Scientist: The target is the ATP-dependent dethiobiotin synthetase BioD from Synechococcus: MLPSTPSQSSPDATPTALPRRLVVAGTDTGVGKTMISALLVRALAARYWKPIQAGLPPLSSEPSDSQQVQRLSGCPDSAIVPEAYGLQHPASPHWAAEQEGILLERQRLWPPEEEEYQALVVELAGGLLVPVTRHLLQIDVMGEWALPVVLVARAGLGTINHTLLSLEALRRRRIPVLGLVLNGDGFADNATVLPQLGRTRLLGHVPRLPCVEPVVLEQVWRSSGMASWWPATAPSSHG

The starting minibinder is: MSELEEEIVETILEILMEELPGVDKEELEEIIIESLEKYLEEQGSSDMDIFIYFKTKNHEIQVSVFIDEDGNLEDIKVKIR

Predicted starting complex, target first:
């Protein structure tokens, strides 16, 4: 039995704002980073940056992650930071860039500067250890940014191993972690065991959504538990 | 406040006093203590790595505290904006 008394919100406690410049990382490809990024962009009125986007036209007809975040969050065009690299091949960045004759340079993979504490959500490609080049891992590039990480993980089978490996990689590099967001359906115990074993906090759990649309994301922000970590400071930030 | 918590506060304060000359030491110490206490209250466990974030008049400060498996302070990283 856990000796936990859940922290009760104090009636007069002033909310502690979390940083509003952050990285959305995933334990793997396809864990829900783009949807979680859209939730944060909407809620924080943030700019959005996907540094390396693979799978652009003409070799793919799928919307880019930036296009999906904009559609889901409703953010203006001005909130979308242009990708540092747009690659056509829908493949790992290192391979796609080689096929296209493009050199991925660390110096171009630096987040945009902000002077007035404007919010920024940076979404990574795939998992943390994805190679940018054959000699450079994405985790090491982002580690230089010193931005805190929201780690997105599946709630379902296999997540404990992948999540703990991801957290170990971040911790070994002293990359700050704000916490975990679980996505999808899974065992209820994962919401307890993952923060405990991973030595970090649970920021929220987004259940499997039958349809991912803008109106559902407004409801999900509150029901997932994520809203409590970034309390509202003004109504309709992207209004 | 535990010995670990005192060590954390003192270490953060030393780093910040070097980086932010002219800030009132007692005021800064009070903010650090309040931020740490609020984090620990919200988490309910002392065995986790700690992330605290606060503002002064002119700066945003984020602090990452890494706690080892034995519950001892392993490292502290401070970023000031």

Every structure and binding outcome here is predicted, and none is measured.

In the binder variant p.Lys38Pro/p.Phe51Ile/p.Glu60Asp, helical Lys38 starts against target Thr16, strand residue Phe51 against Pro19, Pro148, Pro176 and Leu178, and Glu60 grazes Tyr117. Should it bind worse than the starting template?

Colleague: Yes, it is predicted to be worse. The binder shifts, Pro38 leaves Thr16, Ile51 trades Pro148 for Val177, and Asp60 nears the target's like-charged Glu114. Proline may strain the helix, but any of the three could contribute.

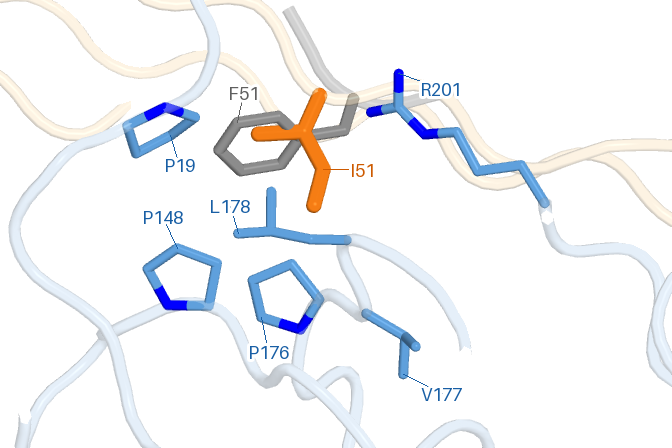
The p.Phe51Ile change near target Pro19, Pro148 and Pro176, with the old side chain gray, the new orange and target residues blue. Each close-up shows one of several predicted models, with close polar atoms joined by dashes; only those that persist from model to model count as bonds in the text.

Scientist: Binder loop residue Asp49 forms a salt bridge with target Arg171. True or false: p.Asp49Glu would outperform the template.

Colleague: False, it is expected to underperform. Glu49 keeps the bridge and reaches Pro176 and Val177, but the binder moves and its neighboring loop residues lose contacts. The longer side chain probably fits poorly despite its suitable charge.

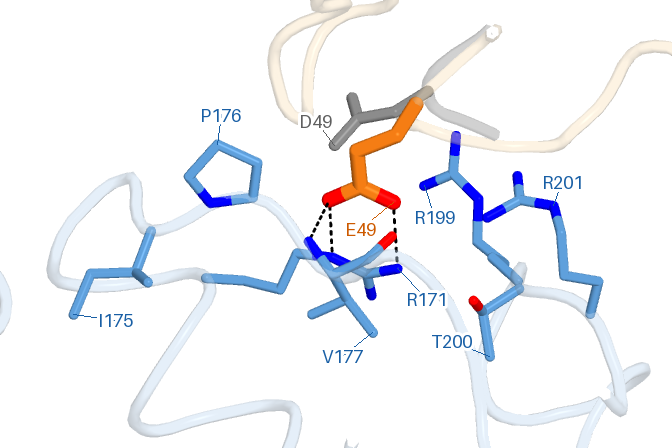
The p.Asp49Glu change near target Arg171 and Val177, with the old binder overlaid on the new pose.

Scientist: Tyr53, on the binder's first strand, rests on target Ala17, Leu18 and Pro19. After p.Tyr53Phe, does predicted binding go down?

Colleague: No, it stays about level. Phe53 loses Ala17 but keeps the other two, so the hydroxyl seems dispensable here.

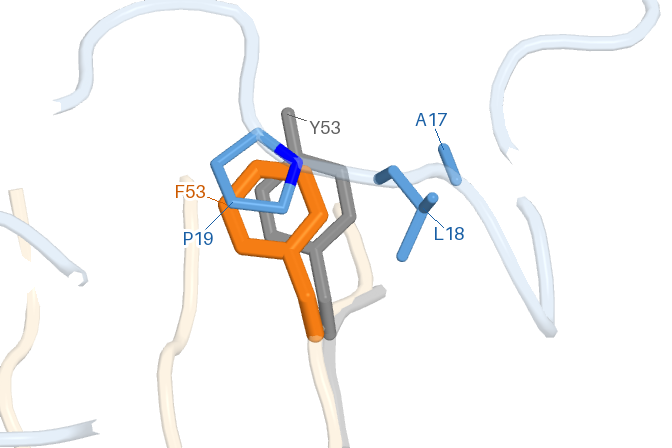
The p.Tyr53Phe change beside target Ala17, Leu18 and Pro19.

Scientist: Judge p.Tyr53Arg, at that same spot: does modelled binding drop?

Colleague: Yes, steeply. Arg53 only brushes target Pro15, Arg20 and Tyr117, and the binder repositions. A flexible, charged chain is probably a poor substitute for a ring against nonpolar Leu18 and Pro19.

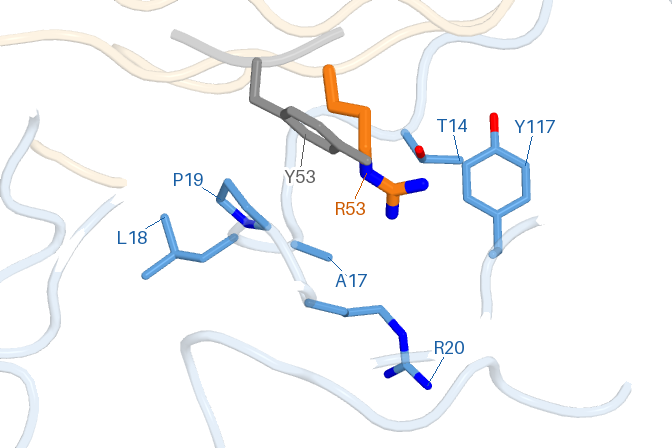
The p.Tyr53Arg change with target Leu18, Pro19, Arg20 and Tyr117.

Scientist: Glu74, on the binder's third strand, pairs with target Arg171 and Arg174. Should p.Glu74Met bind worse?

Colleague: Yes, the prediction is worse. Both salt bridges go, Met74 hardly reaches Arg174, and binder Phe66 comes off Arg171. These arginines apparently favor an acidic partner.

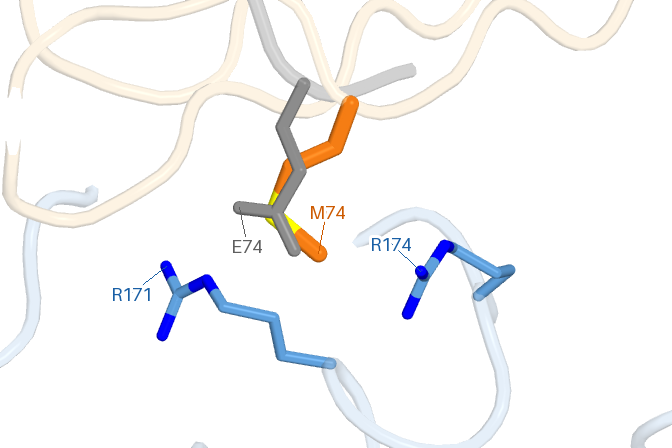
The p.Glu74Met change beside target Arg171 and Arg174.

Scientist: Take p.Glu42Arg/p.Asp68Asn/p.Glu74Asn. Binder Glu42 skims target Trp229, Asp68 makes a backbone hydrogen bond to Arg199, and Glu74 bridges the two arginines. True or false: this beats the template.

Colleague: False, it is predicted to fall far behind, with no reliable placement of the binder, so its contacts are uncertain. Removing three acids and adding a base plausibly clashes with this arginine-rich surface.

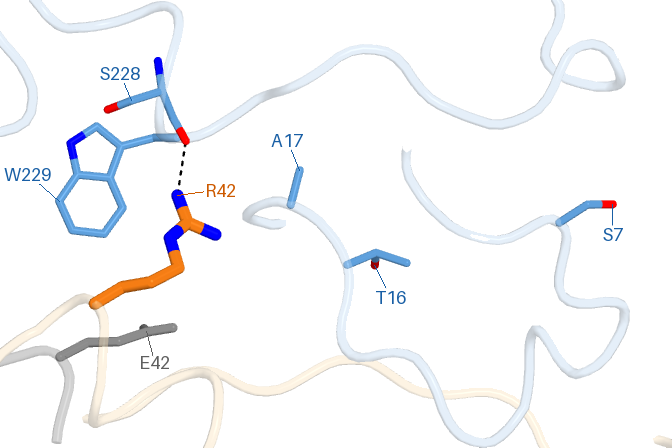
The p.Glu42Arg change with target Thr16, Ala17 and Trp229.

Scientist: Phe66, on the binder's second strand, lies against target Arg171 and Arg174. After p.Phe66Trp, does predicted binding go down?

Colleague: No, it goes up, and this becomes the template. Trp66 touches the same arginines, and its broader ring may offer better packing and cation–π attraction. Elsewhere, binder Ile31 meets Ala13 and Phe51 gains a backbone hydrogen bond to Arg201, while some Ala146 contacts disappear.

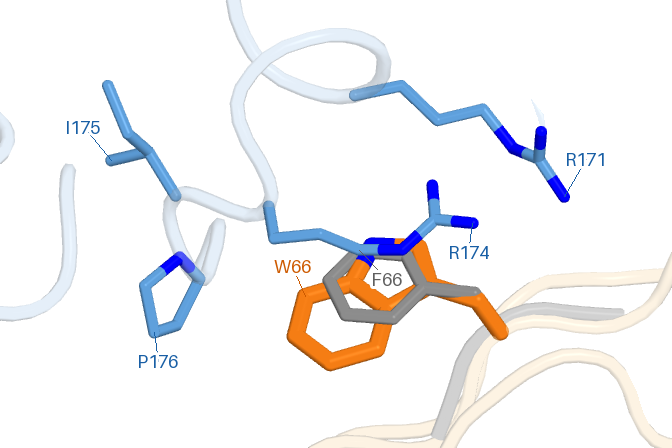
The p.Phe66Trp change beside target Arg171 and Arg174.

Scientist: Binder loop residue Asp47 has a backbone hydrogen bond to target Arg199. Judge p.Asp47Val: does modelled binding drop?

Colleague: No, it holds about steady, and the template stays. Val47 has no lasting contact, but binder Asp49 now leans on Arg199, perhaps compensating.

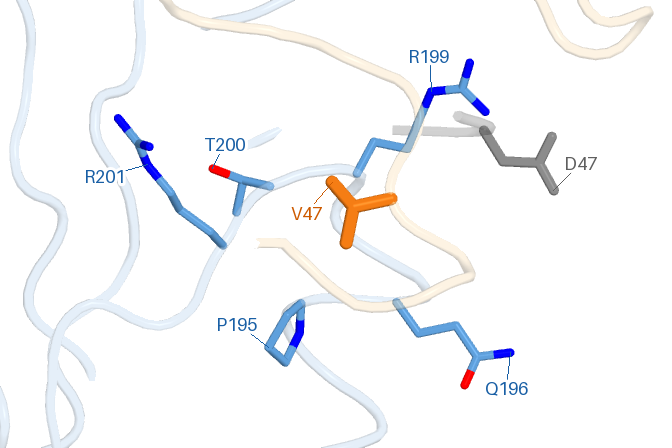
The p.Asp47Val change near target Arg199, with the old binder overlaid on the new pose.

Scientist: Binder Lys38 touches target Thr16, and loop residue Met48 touches Arg199 and Thr200. Should p.Lys38Arg/p.Met48Leu bind worse?

Colleague: No, it should bind about the same, and neither change is kept. Arg38 only grazes Thr16 and Leu48 retains just Arg199. The lost contacts may matter little in this template.

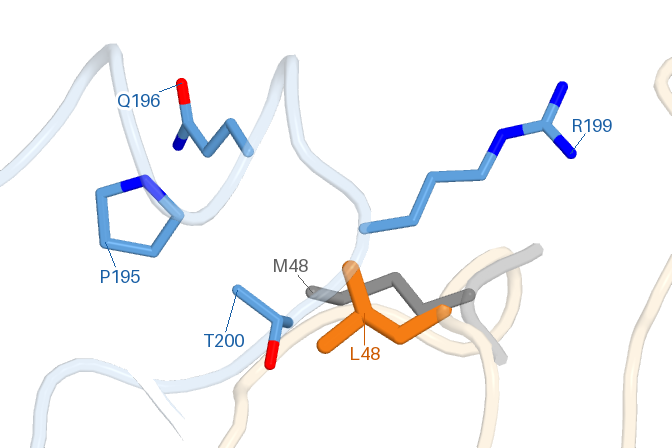
The p.Met48Leu change near target Arg199 and Thr200.

Scientist: Binder Tyr39, in the second helix, lies against target Arg201, and strand residue Lys79 hydrogen-bonds to the Ala146 backbone. True or false: p.Tyr39Phe/p.Lys79Glu would outperform the template.

Colleague: True, it is predicted to, and both changes carry forward. Phe39 stays on Arg201, while Glu79 scarcely reaches Ala146 and binder Asp49 loses a salt bridge to Arg199. The contacts don't explain the gain, though added negative charge may help.

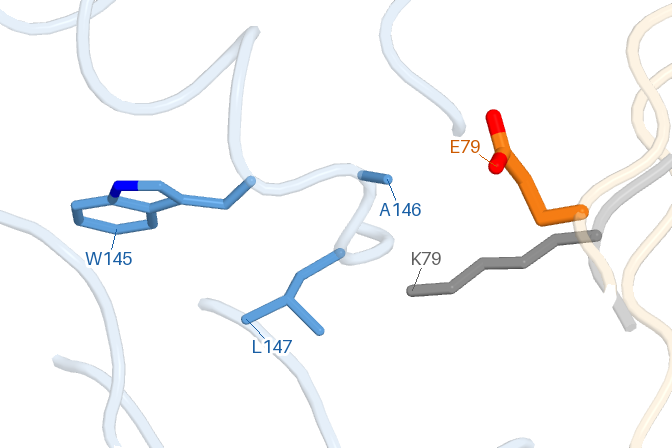
The p.Lys79Glu change near target Ala146.

Scientist: On that binder helix, Glu34 touches target Pro15 and Lys38 now has no stable partner. Gln43, just beyond, touches Arg201. After p.Glu34Ala/p.Lys38Glu/p.Gln43Gly, does predicted binding go down?

Colleague: No, it goes up, so all three join the template. The new residues only brush the target: Ala34 at Pro15, Glu38 at Pro15 and Thr16, and Gly43 at Arg201. Charge or loop freedom could be responsible, but no single change can take the credit.

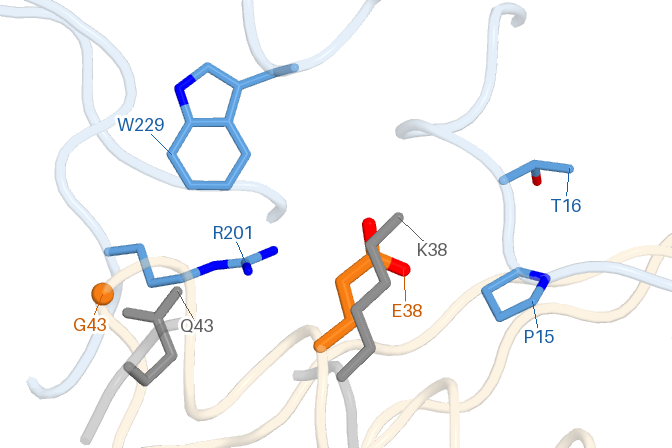
The p.Lys38Glu/p.Gln43Gly changes near target Pro15, Thr16 and Arg201.

Scientist: Binder Met48 now spans target Pro195, Arg199 and Thr200. Judge p.Met48Leu alone: does modelled binding drop?

Colleague: Yes, it drops. Leu48 keeps only Arg199. Methionine's longer reach seems to matter now that it includes Pro195, although Arg38 could also have masked a cost earlier.

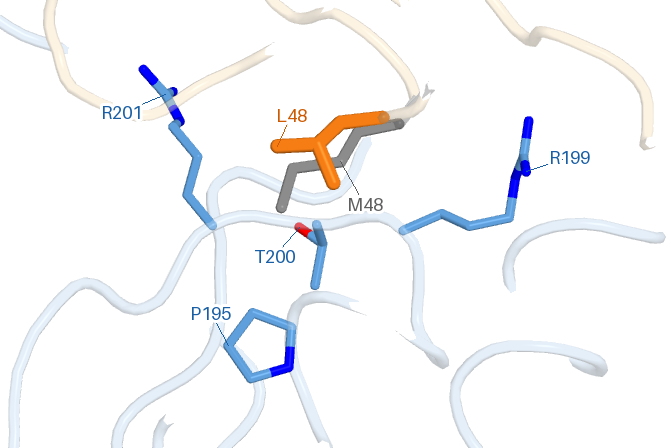
The p.Met48Leu change near target Pro195, Arg199 and Thr200.

Scientist: Binder Asp49 bridges to target Arg171 and bonds backbone to backbone with Arg199, while Trp66 covers Arg171 and Arg174. Should p.Asp49Gln/p.Trp66Phe bind worse?

Colleague: Yes, far worse in the prediction. Gln49 abandons both partners for Ile175, Pro176 and Val177. Phe66 trades Arg171 for Ile175, and binder Met48 slips off Pro195 and Thr200. Losing both a charge partner and a ring at Arg171 is a likely cause.

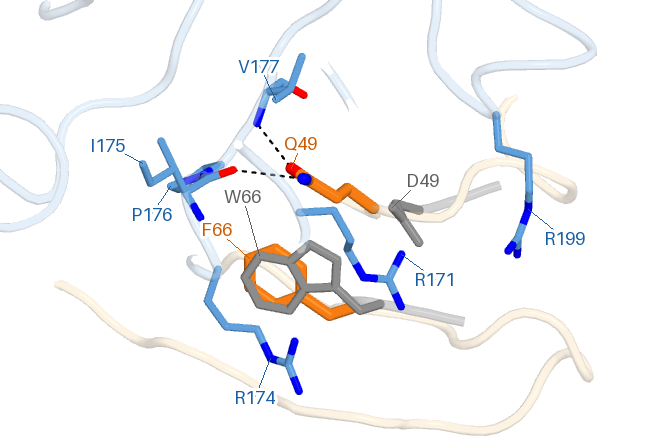
The p.Asp49Gln/p.Trp66Phe changes near target Arg171, Arg174 and Val177.

Scientist: Binder loop residue Ser46 has no regular target partner, and Tyr53 still covers Ala17, Leu18 and Pro19. True or false: p.Ser46Gly/p.Tyr53Phe would come out ahead.

Colleague: False, it is expected to underperform. Gly46 also stays clear of the target, and Phe53 again loses Ala17. Since p.Tyr53Phe was neutral before, glycine may loosen the loop, but the template differs too, so the cause is uncertain.

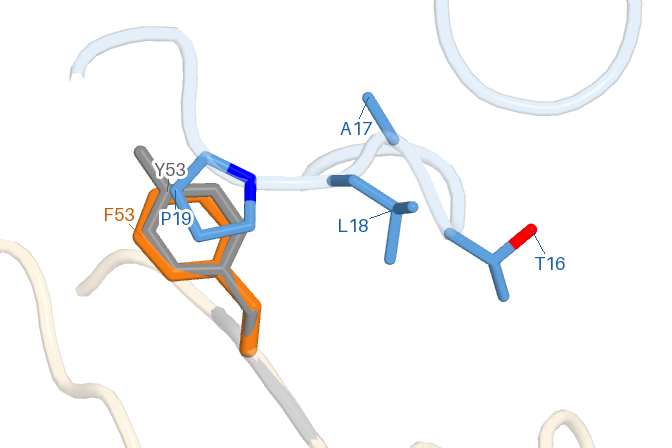
The p.Tyr53Phe change with target Thr16, Ala17, Leu18 and Pro19.

Scientist: In the binder's loop, Glu42 rests on target Trp229, Ser45 makes no consistent contact, and Asp49 holds Arg171 and Arg199. After p.Glu42Gln/p.Ser45Lys/p.Asp49Gln, does predicted binding go down?

Colleague: Yes, a long way. Gln42 merely skims Arg201 and Trp229, Lys45 finds no partner, and Gln49 again turns to Pro176 and Val177 as Met48 leaves Pro195. Both variants with Gln49 fare badly, which implicates it without isolating it, and this loop also becomes more positive.

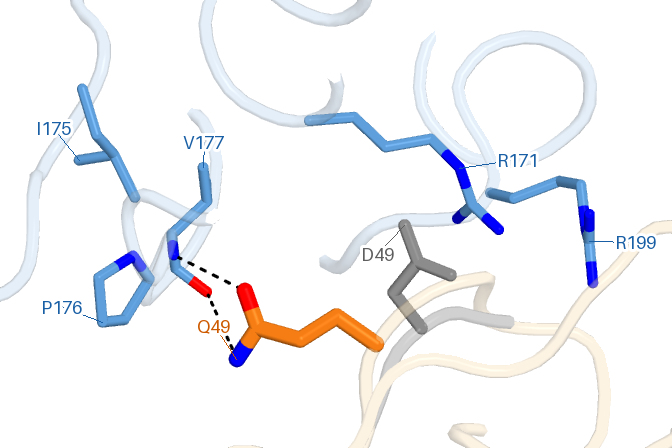
The p.Asp49Gln change near target Arg171, Pro176 and Val177.

Scientist: Binder loop residues Asp24 and Asn58 lack steady contacts, and strand residue Lys55 brushes target Ala13, Thr14 and Thr16. Judge p.Asp24Ser/p.Lys55Thr/p.Asn58Gly: does modelled binding drop?

Colleague: No, it holds roughly steady, leaving the template unchanged. Ser24 stays away, Thr55 grazes Thr14 and Gly58 grazes Tyr117. These positions appear peripheral.

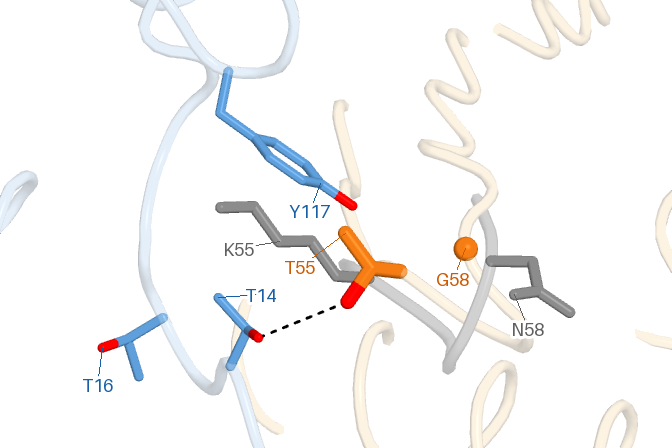
The p.Lys55Thr/p.Asn58Gly changes near target Thr14, Thr16 and Tyr117.

Scientist: Binder Glu42 touches target Trp229, Phe51 sits among Leu18, Pro19, Pro148, Pro176 and Leu178, and Glu74 pairs with Arg171 and Arg174. Should p.Glu42Ser/p.Phe51Tyr/p.Glu74Arg bind worse?

Colleague: Yes, it is predicted to be worse. Ser42 keeps Trp229 and adds a hydrogen bond to Arg201, and Tyr51 retains the ring's partners, but Arg74 loses both salt bridges. That charge reversal is the likeliest cause, given p.Glu74Met, though a hydroxyl in the nonpolar patch could also cost something.

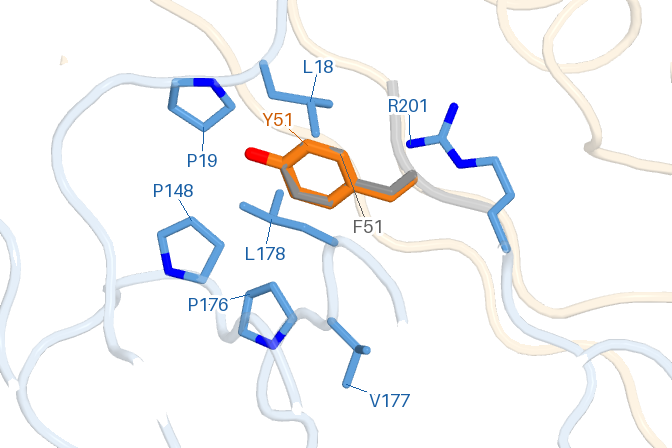
The p.Phe51Tyr change among target Leu18, Pro19, Pro148, Pro176 and Leu178.

Scientist: Which design is best overall?

Colleague: The template carrying p.Glu34Ala/p.Lys38Glu/p.Tyr39Phe/p.Gln43Gly/p.Phe66Trp/p.Lys79Glu. It is predicted to bind far better than the start, with a confidently modelled interface: MSELEEEIVETILEILMEELPGVDKEELEEIIIASLEEFLEEGGSSDMDIFIYFKTKNHEIQVSVWIDEDGNLEDIKVEIR

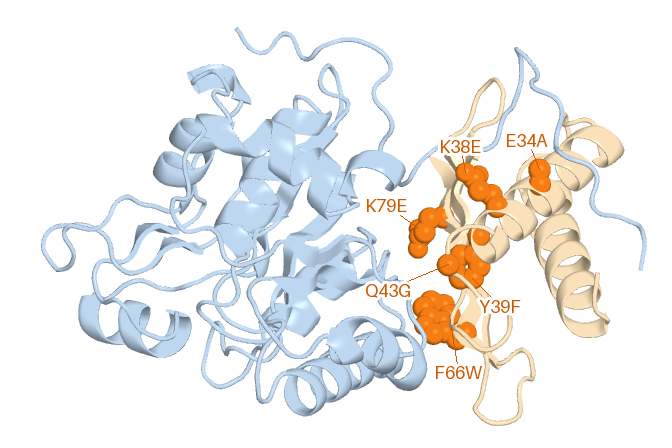
The whole final complex, with the target pale blue, the binder pale orange and side chains that differ from the start as orange spheres.

Scientist: What does this target want from a binder?

Colleague: The predictions favor acids and a broad ring around target Arg171 and Arg174: short Asp49, Glu74 and Trp66, with Asp75 alongside. They favor an aromatic ring at binder position 53 against Leu18 and Pro19, and Phe51 in the patch of prolines and leucines, though position 51 is never varied alone. Met48 suits the reach to Pro195 and Thr200, Phe39 lies on Arg201, and backbone hydrogen bonds hold Arg199.

They disfavor lengthening Asp49, removing the charge at 74, putting arginine at 53 and shortening Met48 in this template. Variants that strip several acids facing the target's arginines also fare poorly. Extra contacts alone are no guarantee of better predicted binding.